# Editing a nanobody against a Streptomyces NUDIX hydrolase

Target, a NUDIX hydrolase from Streptomyces: MAAAVVLNDRDEVLLMWRHRFATDTWNWEIPSGIVEDGESLTAAAREVLEETGYQVKAAALRPLAYNQLIGGMCNAEHTVFLARDAVRIAEPTDTHEADRIGWFPLDGVQQMIDDRQIVAGVAVTGLLQLLARH

Starting nanobody, numbered sequentially along the chain: QVQLVESGGGLVQAGGSLRLSCAASGFTGEIIEYWWYRQAPGKEREWVAAIDSDDGYTWYADSVKGRFTISRDNAKNTVYLQMNSLKPEDTAVYYCNVYELGEEDRVEMYWGQGTQVTVSA

This is the structural model for those sequences.
Amino acid sequence: MAAAVVLNDRDEVLLMWRHRFATDTWNWEIPSGIVEDGESLTAAAREVLEETGYQVKAAALRPLAYNQLIGGMCNAEHTVFLARDAVRIAEPTDTHEADRIGWFPLDGVQQMIDDRQIVAGVAVTGLLQLLARH
Amino acid sequence: QVQLVESGGGLVQAGGSLRLSCAASGFTGEIIEYWWYRQAPGKEREWVAAIDSDDGYTWYADSVKGRFTISRDNAKNTVYLQMNSLKPEDTAVYYCNVYELGEEDRVEMYWGQGTQVTVSA
Repeated sequence: MAAAVVLNDRDEVLLMWRHRFATDTWNWEIPSGIVEDGESLTAAAREVLEETGYQVKAAALRPLAYNQLIGGMCNAEHTVFLARDAVRIAEPTDTHEADRIGWFPLDGVQQMIDDRQIVAGVAVTGLLQLLARH
Repeated sequence: QVQLVESGGGLVQAGGSLRLSCAASGFTGEIIEYWWYRQAPGKEREWVAAIDSDDGYTWYADSVKGRFTISRDNAKNTVYLQMNSLKPEDTAVYYCNVYELGEEDRVEMYWGQGTQVTVSA
């Protein structure tokens, strides 16, 4: 799985209001998708565009976090990139996974995690890593 | 300026009911979500229920599922929490939390001042 934390020059992050059918829950998440073929960079940039309508340059993505969800139990790996300079170029084309998108102040993200408005492991991991380094 | 006014708290006996309201005003953008949270003395704030402003889809914490009902009236920019079968462990300050979607896809988050709910044995 590849994902992106998209950060703008106002210190806001791009989040999606997303439903998780396995738990029947909604939360704010970062753009993410399955890497079937090719590089995780290309997959992350594609998912950002398809899910949010914002374009990021795959070559400009930087590694932010990597985790193995259940080491020794399954082969679930998450690669999270940091993306900057996103430009809105379209309406989202993949809307069945997300209801809304928005730019959230980075200084409010810790509270959103504490209040369980952000609960997906890839989102929590990537956003906390950004907060630690920012 | 954005204002959130909670009301409907009070003292009630276990097994009783209360209805909380939170009226939102001063928004220039679109309200997209309403949340209720609560905080008991000495405990962390916890979410209770949420509702999507557009389609009315609702979420509940396991501890309140089946007893509490969240609803909204978009014409009044108001969210409600109907609390039935109240238990002493429901004693807390209840807060509303509102998300506003503004220009350039910017989201702002606002909190009310809270209303006290006390459930006696």

The structures here are modeled, so read every effect on binding as a prediction, not a measurement.

## Y57->F + R106->L

Q: What happens with Y57->F in the binder's CDR2 and R106->L in its CDR3?

A: Predicted binding is reduced, and the start remains the running best. There, Y57 rests against target W26, while R106 forms a salt bridge with target E12 despite lying near the positive R10. The edits remove a hydroxyl and a charge. Either could matter, but the variant cannot be placed reliably on the target.

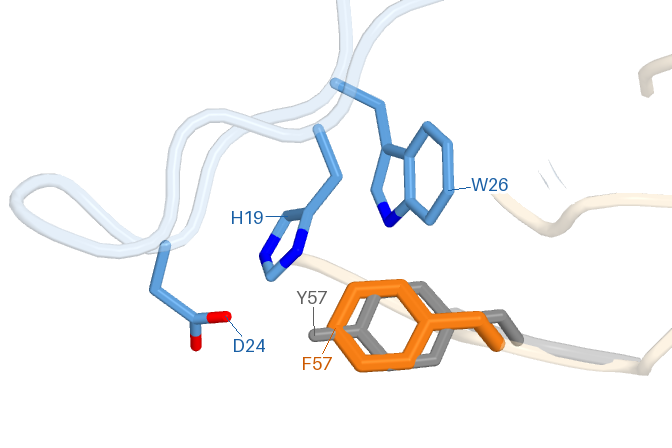
Y57->F, with the old side chain in gray, the new in orange, and target H19, D24 and W26 in blue. Dashes in these pictures mark polar contacts in a single prediction; the description keeps to bonds found in a majority of the models.

## E33->R + D105->S

Q: How about reversing a CDR1 charge and removing one in CDR3?

A: This is a far poorer predicted binder, with no dependable pose. Binder E33 lay against target W28. D105 made a hydrogen bond to target Y54, a salt bridge to R88 and a backbone bond to W103. Serine cannot keep that bridge, and arginine may sit badly near target R100.

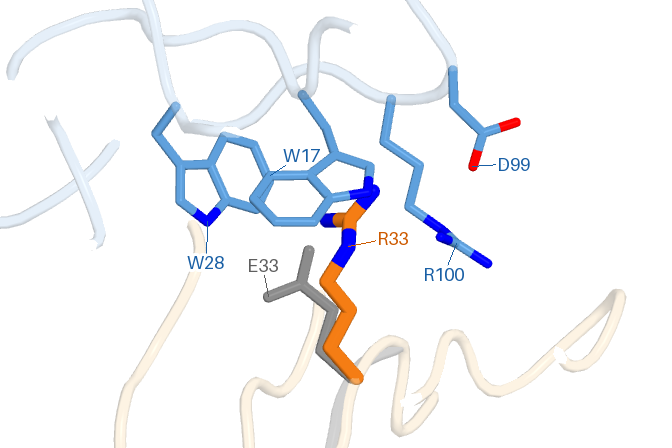
E33->R laid onto the earlier pose, beside target W17, W28, D99 and R100.

## I32->Q + D52->Y

Q: Suppose position 32 in CDR1 turns polar and position 52 in CDR2 turns aromatic?

A: Expected affinity drops sharply, and the binding mode becomes uncertain. I32 nestled against target W28 and R100, and D52 paired with the charge of R100. Glutamine may pack less well, or tyrosine may be too bulky.

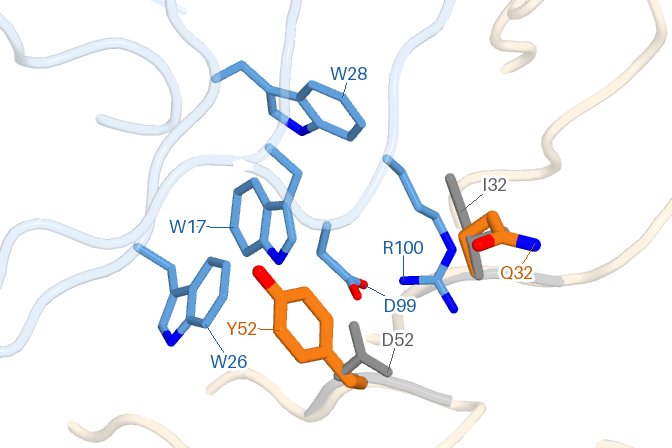
I32->Q + D52->Y overlaid on the earlier pose, with target W17, W26, W28 and R100.

## Y57->T + D105->E

Q: What if binder position 57 shrinks while the acid at 105 lengthens?

A: The pair is expected to reduce affinity, and no trustworthy complex emerges. Threonine lacks the ring that met target W26. Glutamate keeps the charge, but its extra carbon may spoil the alignment with target Y54 and R88.

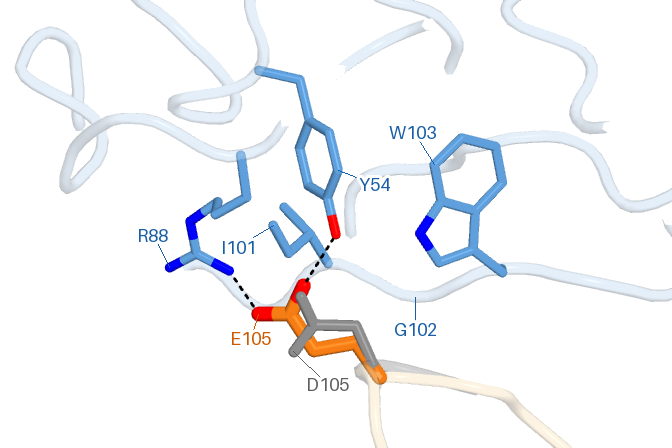
D105->E beside target Y54, R88 and W103.

## E33->N + Y99->G

Q: What follows from an amide at 33 and glycine at 99 in CDR3?

A: Predicted binding is improved, and this variant becomes the running best. N33 touches target W17, where E33 touched W28. G99 gives up tyrosine's contacts with target F104 and Q117. Elsewhere, binder R45 gains a salt bridge to target D115, and binder W59 reaches target T25. A neutral residue may suit the tryptophan patch enough to offset the lost ring, though the edits are not tested separately.

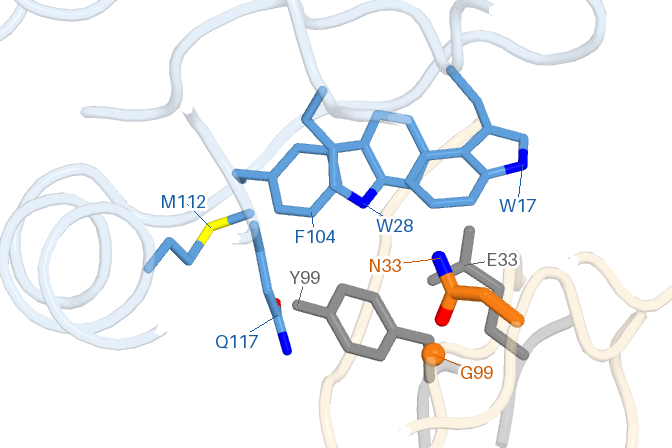
E33->N + Y99->G among target W17, W28, F104 and Q117.

## G99->Y + V107->M

Q: What if tyrosine returns at 99, with methionine at 107 in the same loop?

A: The result is a better predicted binder, and both edits carry forward. Y99 lies against target W28, F104, M112 and Q117, hydrogen bonding to the last. M107 keeps valine's backbone bond to target W103 and its contact with F104, and extends to W28. Together they plausibly cover this hydrophobic patch more fully.

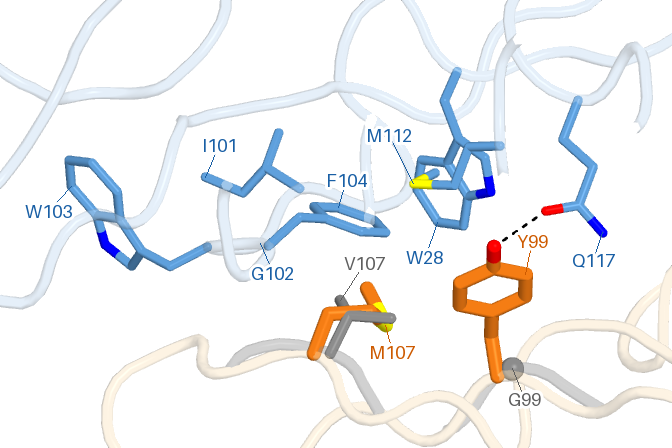
G99->Y + V107->M with target W28, W103, F104, M112 and Q117.

## Y99->Q + D105->M

Q: How does CDR3 take glutamine at 99 and methionine at 105?

A: Predicted binding is greatly reduced, leaving no reliable pose. Glutamine lacks the broad ring that covered target W28, F104 and M112, and methionine cannot reproduce the polar bonds to target Y54 and R88. Both losses may contribute.

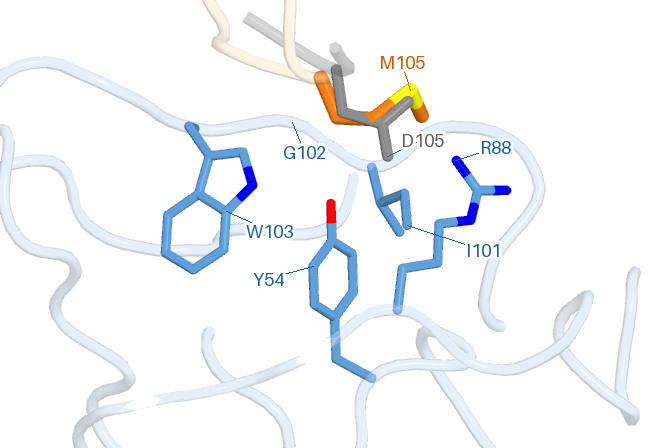
D105->M superimposed on the earlier pose, near target Y54, R88 and W103.

## D52->T + M109->Q

Q: And threonine at 52, with glutamine at 109 in CDR3?

A: These edits are expected to enhance affinity, and they join the running best. D52 had a hydrogen bond to target W17 and a salt bridge to R100. T52 instead fits against target W17 and W26, whose rings may welcome its methyl group. Q109 hydrogen bonds to target Q111, which methionine only grazed. Either edit could supply the gain.

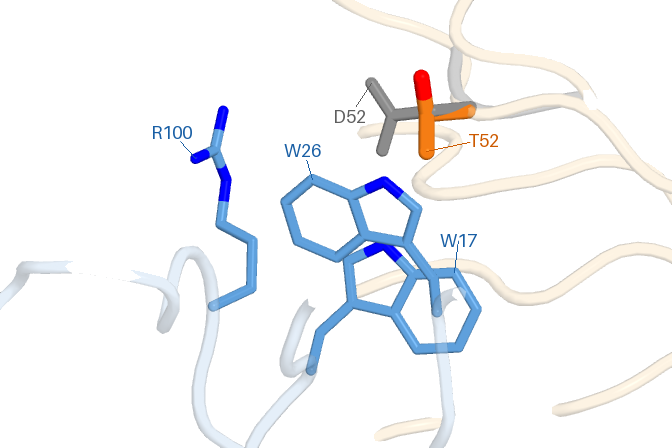
D52->T beside target W17, W26 and R100.

## W59->Y + Y99->R

Q: What comes of a smaller ring at 59 in CDR2 and a positive charge at 99?

A: The variant is a much poorer predicted binder, and its placement is uncertain. W59 spanned target W17, T25 and W26, which tyrosine may cover less well. Arginine brings charge to the largely nonpolar site that binder Y99 occupied, probably an awkward match.

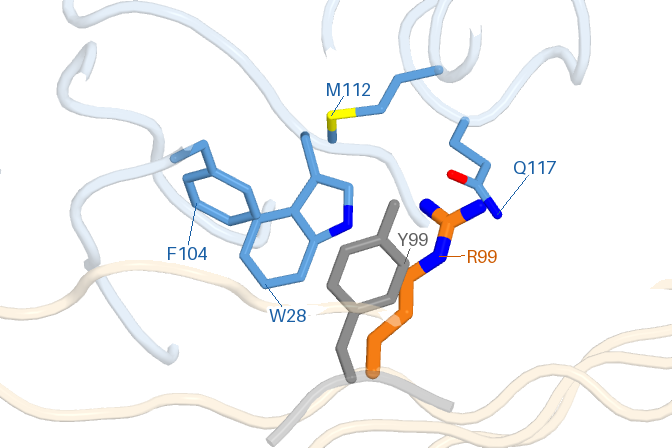
Y99->R laid onto the earlier pose, with target W28, F104, M112 and Q117.

## N33->S + D54->G

Q: Suppose we shorten both N33 in CDR1 and D54 in CDR2?

A: Expected affinity falls. S33 still touches target W17. G54 loses a salt bridge to target R100, but also escapes the nearby negative charge of target D99. The contacts leave the cause open; glycine's flexibility or serine's smaller size could be involved.

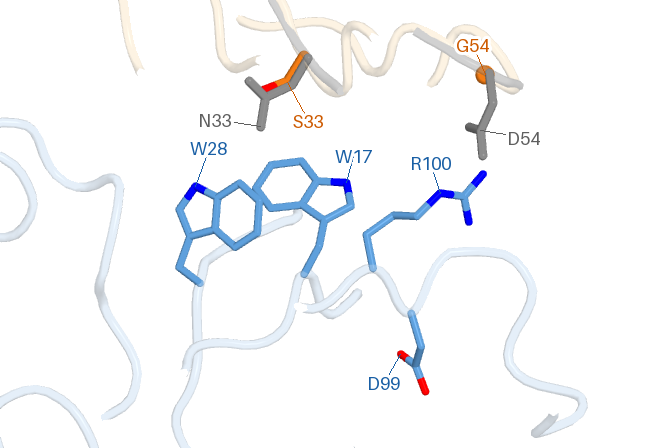
N33->S + D54->G with target W17, W28, D99 and R100.

## D54->S + E104->G

Q: What about serine at 54, paired with glycine at 104 in CDR3?

A: Predicted binding is about unchanged, so the running best stays. S54 also loses the bridge to target R100, while E104 had only brushed target R10 and W103. Binder Y57 gains a hydrogen bond to the backbone of target D24. The bridge seems dispensable, perhaps because repulsion from target D99 offsets it.

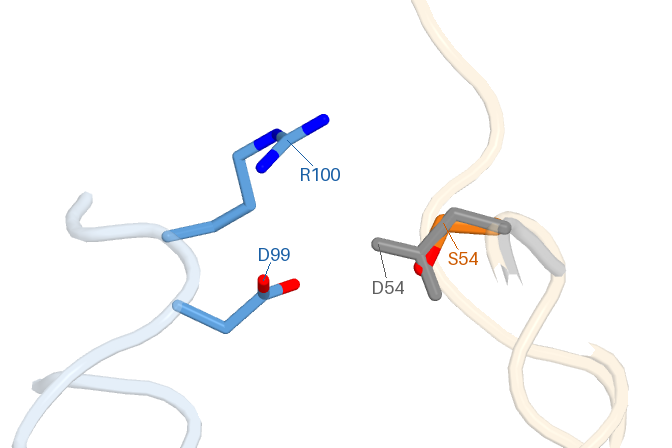
D54->S near target D99 and R100.

## D54->S + D55->T

Q: What happens when two neighboring CDR2 acids become neutral?

A: Expected affinity holds about level. The bridge to target R100 goes again, along with D55's faint touch on target W26, while binder E104 gains a bridge to target R10. Neither CDR2 acid appears essential.

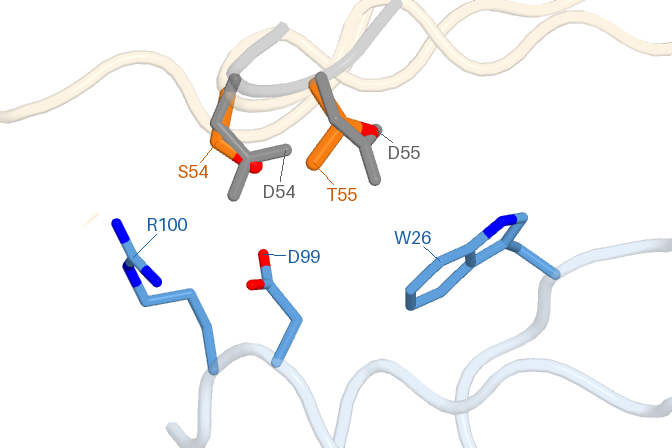
D54->S + D55->T beside target W26, D99 and R100.

## D55->T + E104->G

Q: And if binder positions 55 and 104 lose their acids together?

A: The variant is a comparable predicted binder. T55 makes no lasting contact, and G104 merely skims target W103. Both acids were peripheral, so presumably there is little to lose.

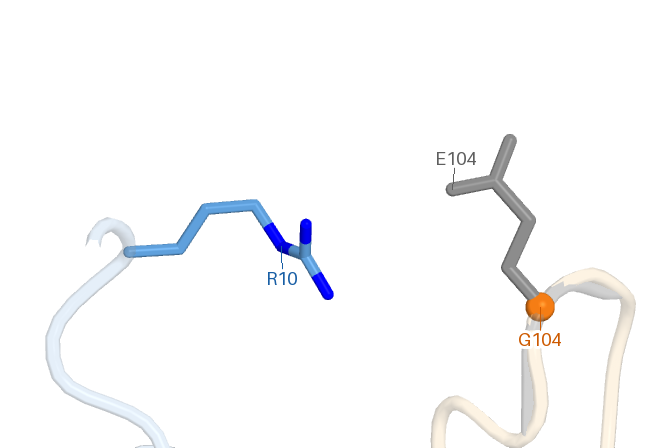
E104->G near target R10.

## D55->T + E108->K

Q: What does a CDR3 charge reversal at 108 do alongside threonine at 55?

A: Predicted binding hardly moves, and the running best again stays. Neither glutamate nor lysine at 108 engages the target steadily, nor does T55, which likely explains the tolerance.

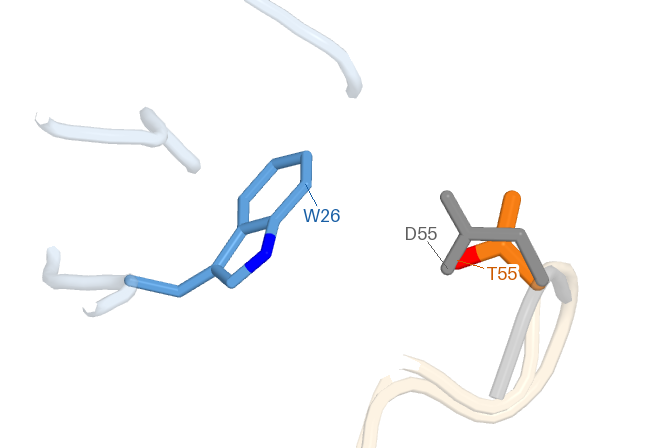
D55->T near target W26.

## D105->G + M107->V

Q: How does the binder fare with glycine at 105 and valine back at 107?

A: It is a poorer predicted binder. Both backbone bonds to target W103 survive, but G105 loses target Y54 and R88, and V107 falls short of W28. Binder I32 also leaves target W17, although E104 gains a bridge to target R10. Backbone pairing apparently benefits from side-chain support.

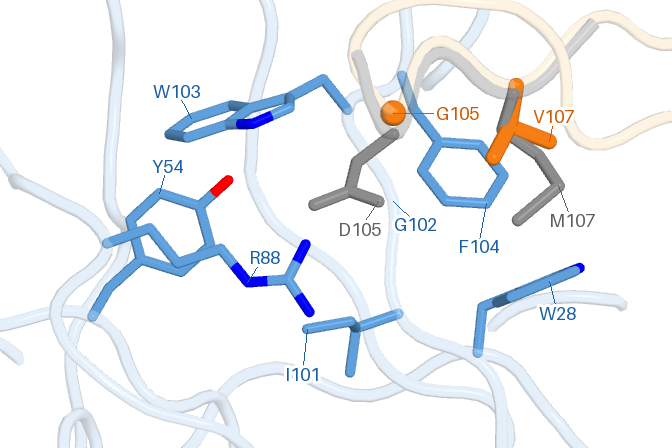
D105->G + M107->V with target W28, Y54, R88, W103 and F104.

## N33->Q + E104->G

Q: What if the amide at 33 grows by one carbon, with glycine at 104?

A: This is expected to reduce affinity substantially. Q33 touches target W28 as well as W17, but binder I32, T52 and Y57 lose packing against target W17, W26 and H19, respectively. Since E104->G was tolerated in other pairs, glutamine is the likelier cause, perhaps by pushing neighboring residues off the surface.

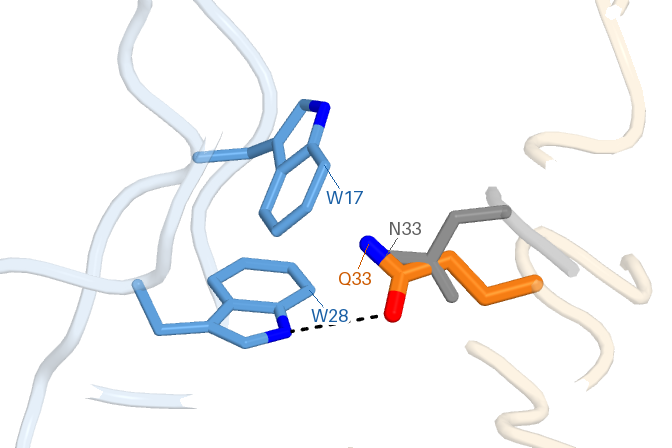
N33->Q beside target W17 and W28.

## Y57->L + Y99->K

Q: What happens when leucine and lysine replace these two binder tyrosines?

A: Predicted binding falls steeply. L57 keeps target W26 but loses the packing and hydrogen bonds with H19 and D24. K99 retains target W28, F104 and the bond to Q117, yet loses M112. Binder I32 also slips from target W17. Tyrosine's flat ring and polar tip may be hard to replace at either site.

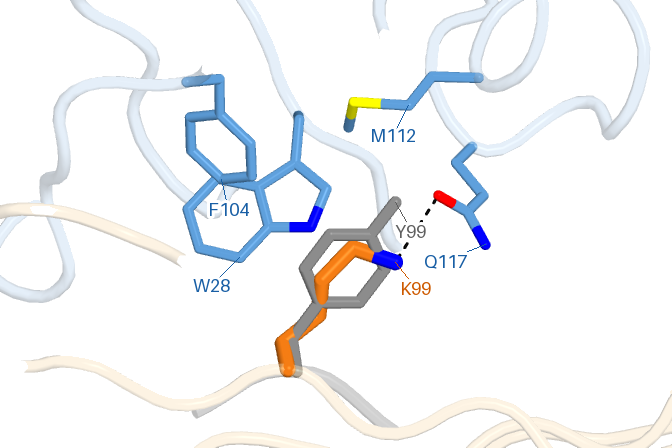
Y99->K among target W28, F104, M112 and Q117.

## W35->L + W59->Y

Q: What about smaller residues for the tryptophans at 35 in CDR1 and 59 in CDR2?

A: The outcome is a far poorer predicted binder. L35 touches target W26 instead of W17 and Q117. Y59 hydrogen bonds to target W17 and meets H19, but leaves T25 and W26. Binder I32 and T52 lose packing too, suggesting that the large rings help seat their neighbors.

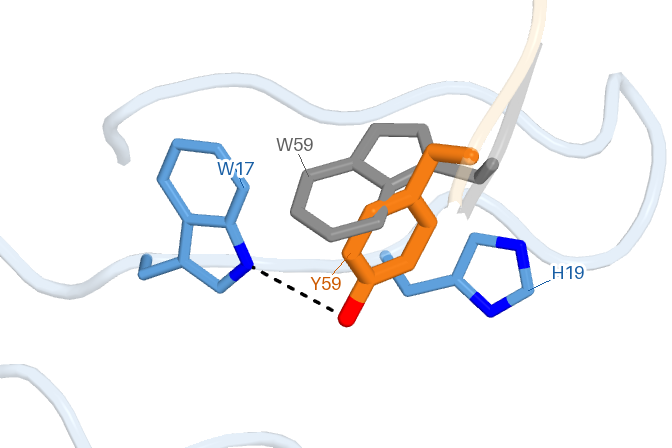
W59->Y near target W17 and H19, with the old binder laid onto the new pose.

## The resulting design

The overall best carries E33->N + D52->T + V107->M + M109->Q and is a far better predicted binder than the start.

Its sequence: QVQLVESGGGLVQAGGSLRLSCAASGFTGEIINYWWYRQAPGKEREWVAAITSDDGYTWYADSVKGRFTISRDNAKNTVYLQMNSLKPEDTAVYYCNVYELGEEDRMEQYWGQGTQVTVSA

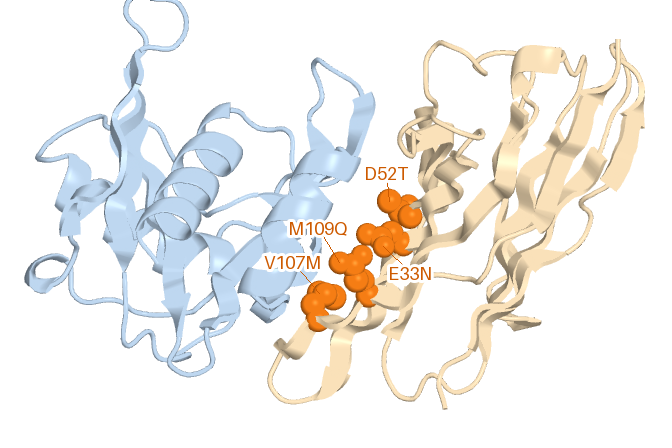
The whole final complex, with the target pale blue, the binder pale orange and side chains that differ from the start as orange spheres.

## What this target wants

The predictions favor broad packing over target W17, W26, W28 and F104. The binder supplies it with aromatic W35, Y57, W59 and Y99, hydrophobic I32 and M107, and compact, neutral N33 and T52. Because edits came in pairs, these individual preferences are inferences.

Around that core, the models favor aspartate at binder 105 for target Y54 and R88, backbone pairing from 105 and 107 to target W103, and a polar 109 for target Q111. Framework Y37 and R45 engage target D115.

Binder positions 55, 104 and 108 tolerate the replacements tried, and 54 accepts serine. The predictions argue against long side chains at 33, a bulky ring at 52, positive charge at 99, smaller replacements at 35, 57 and 59, and giving up D105.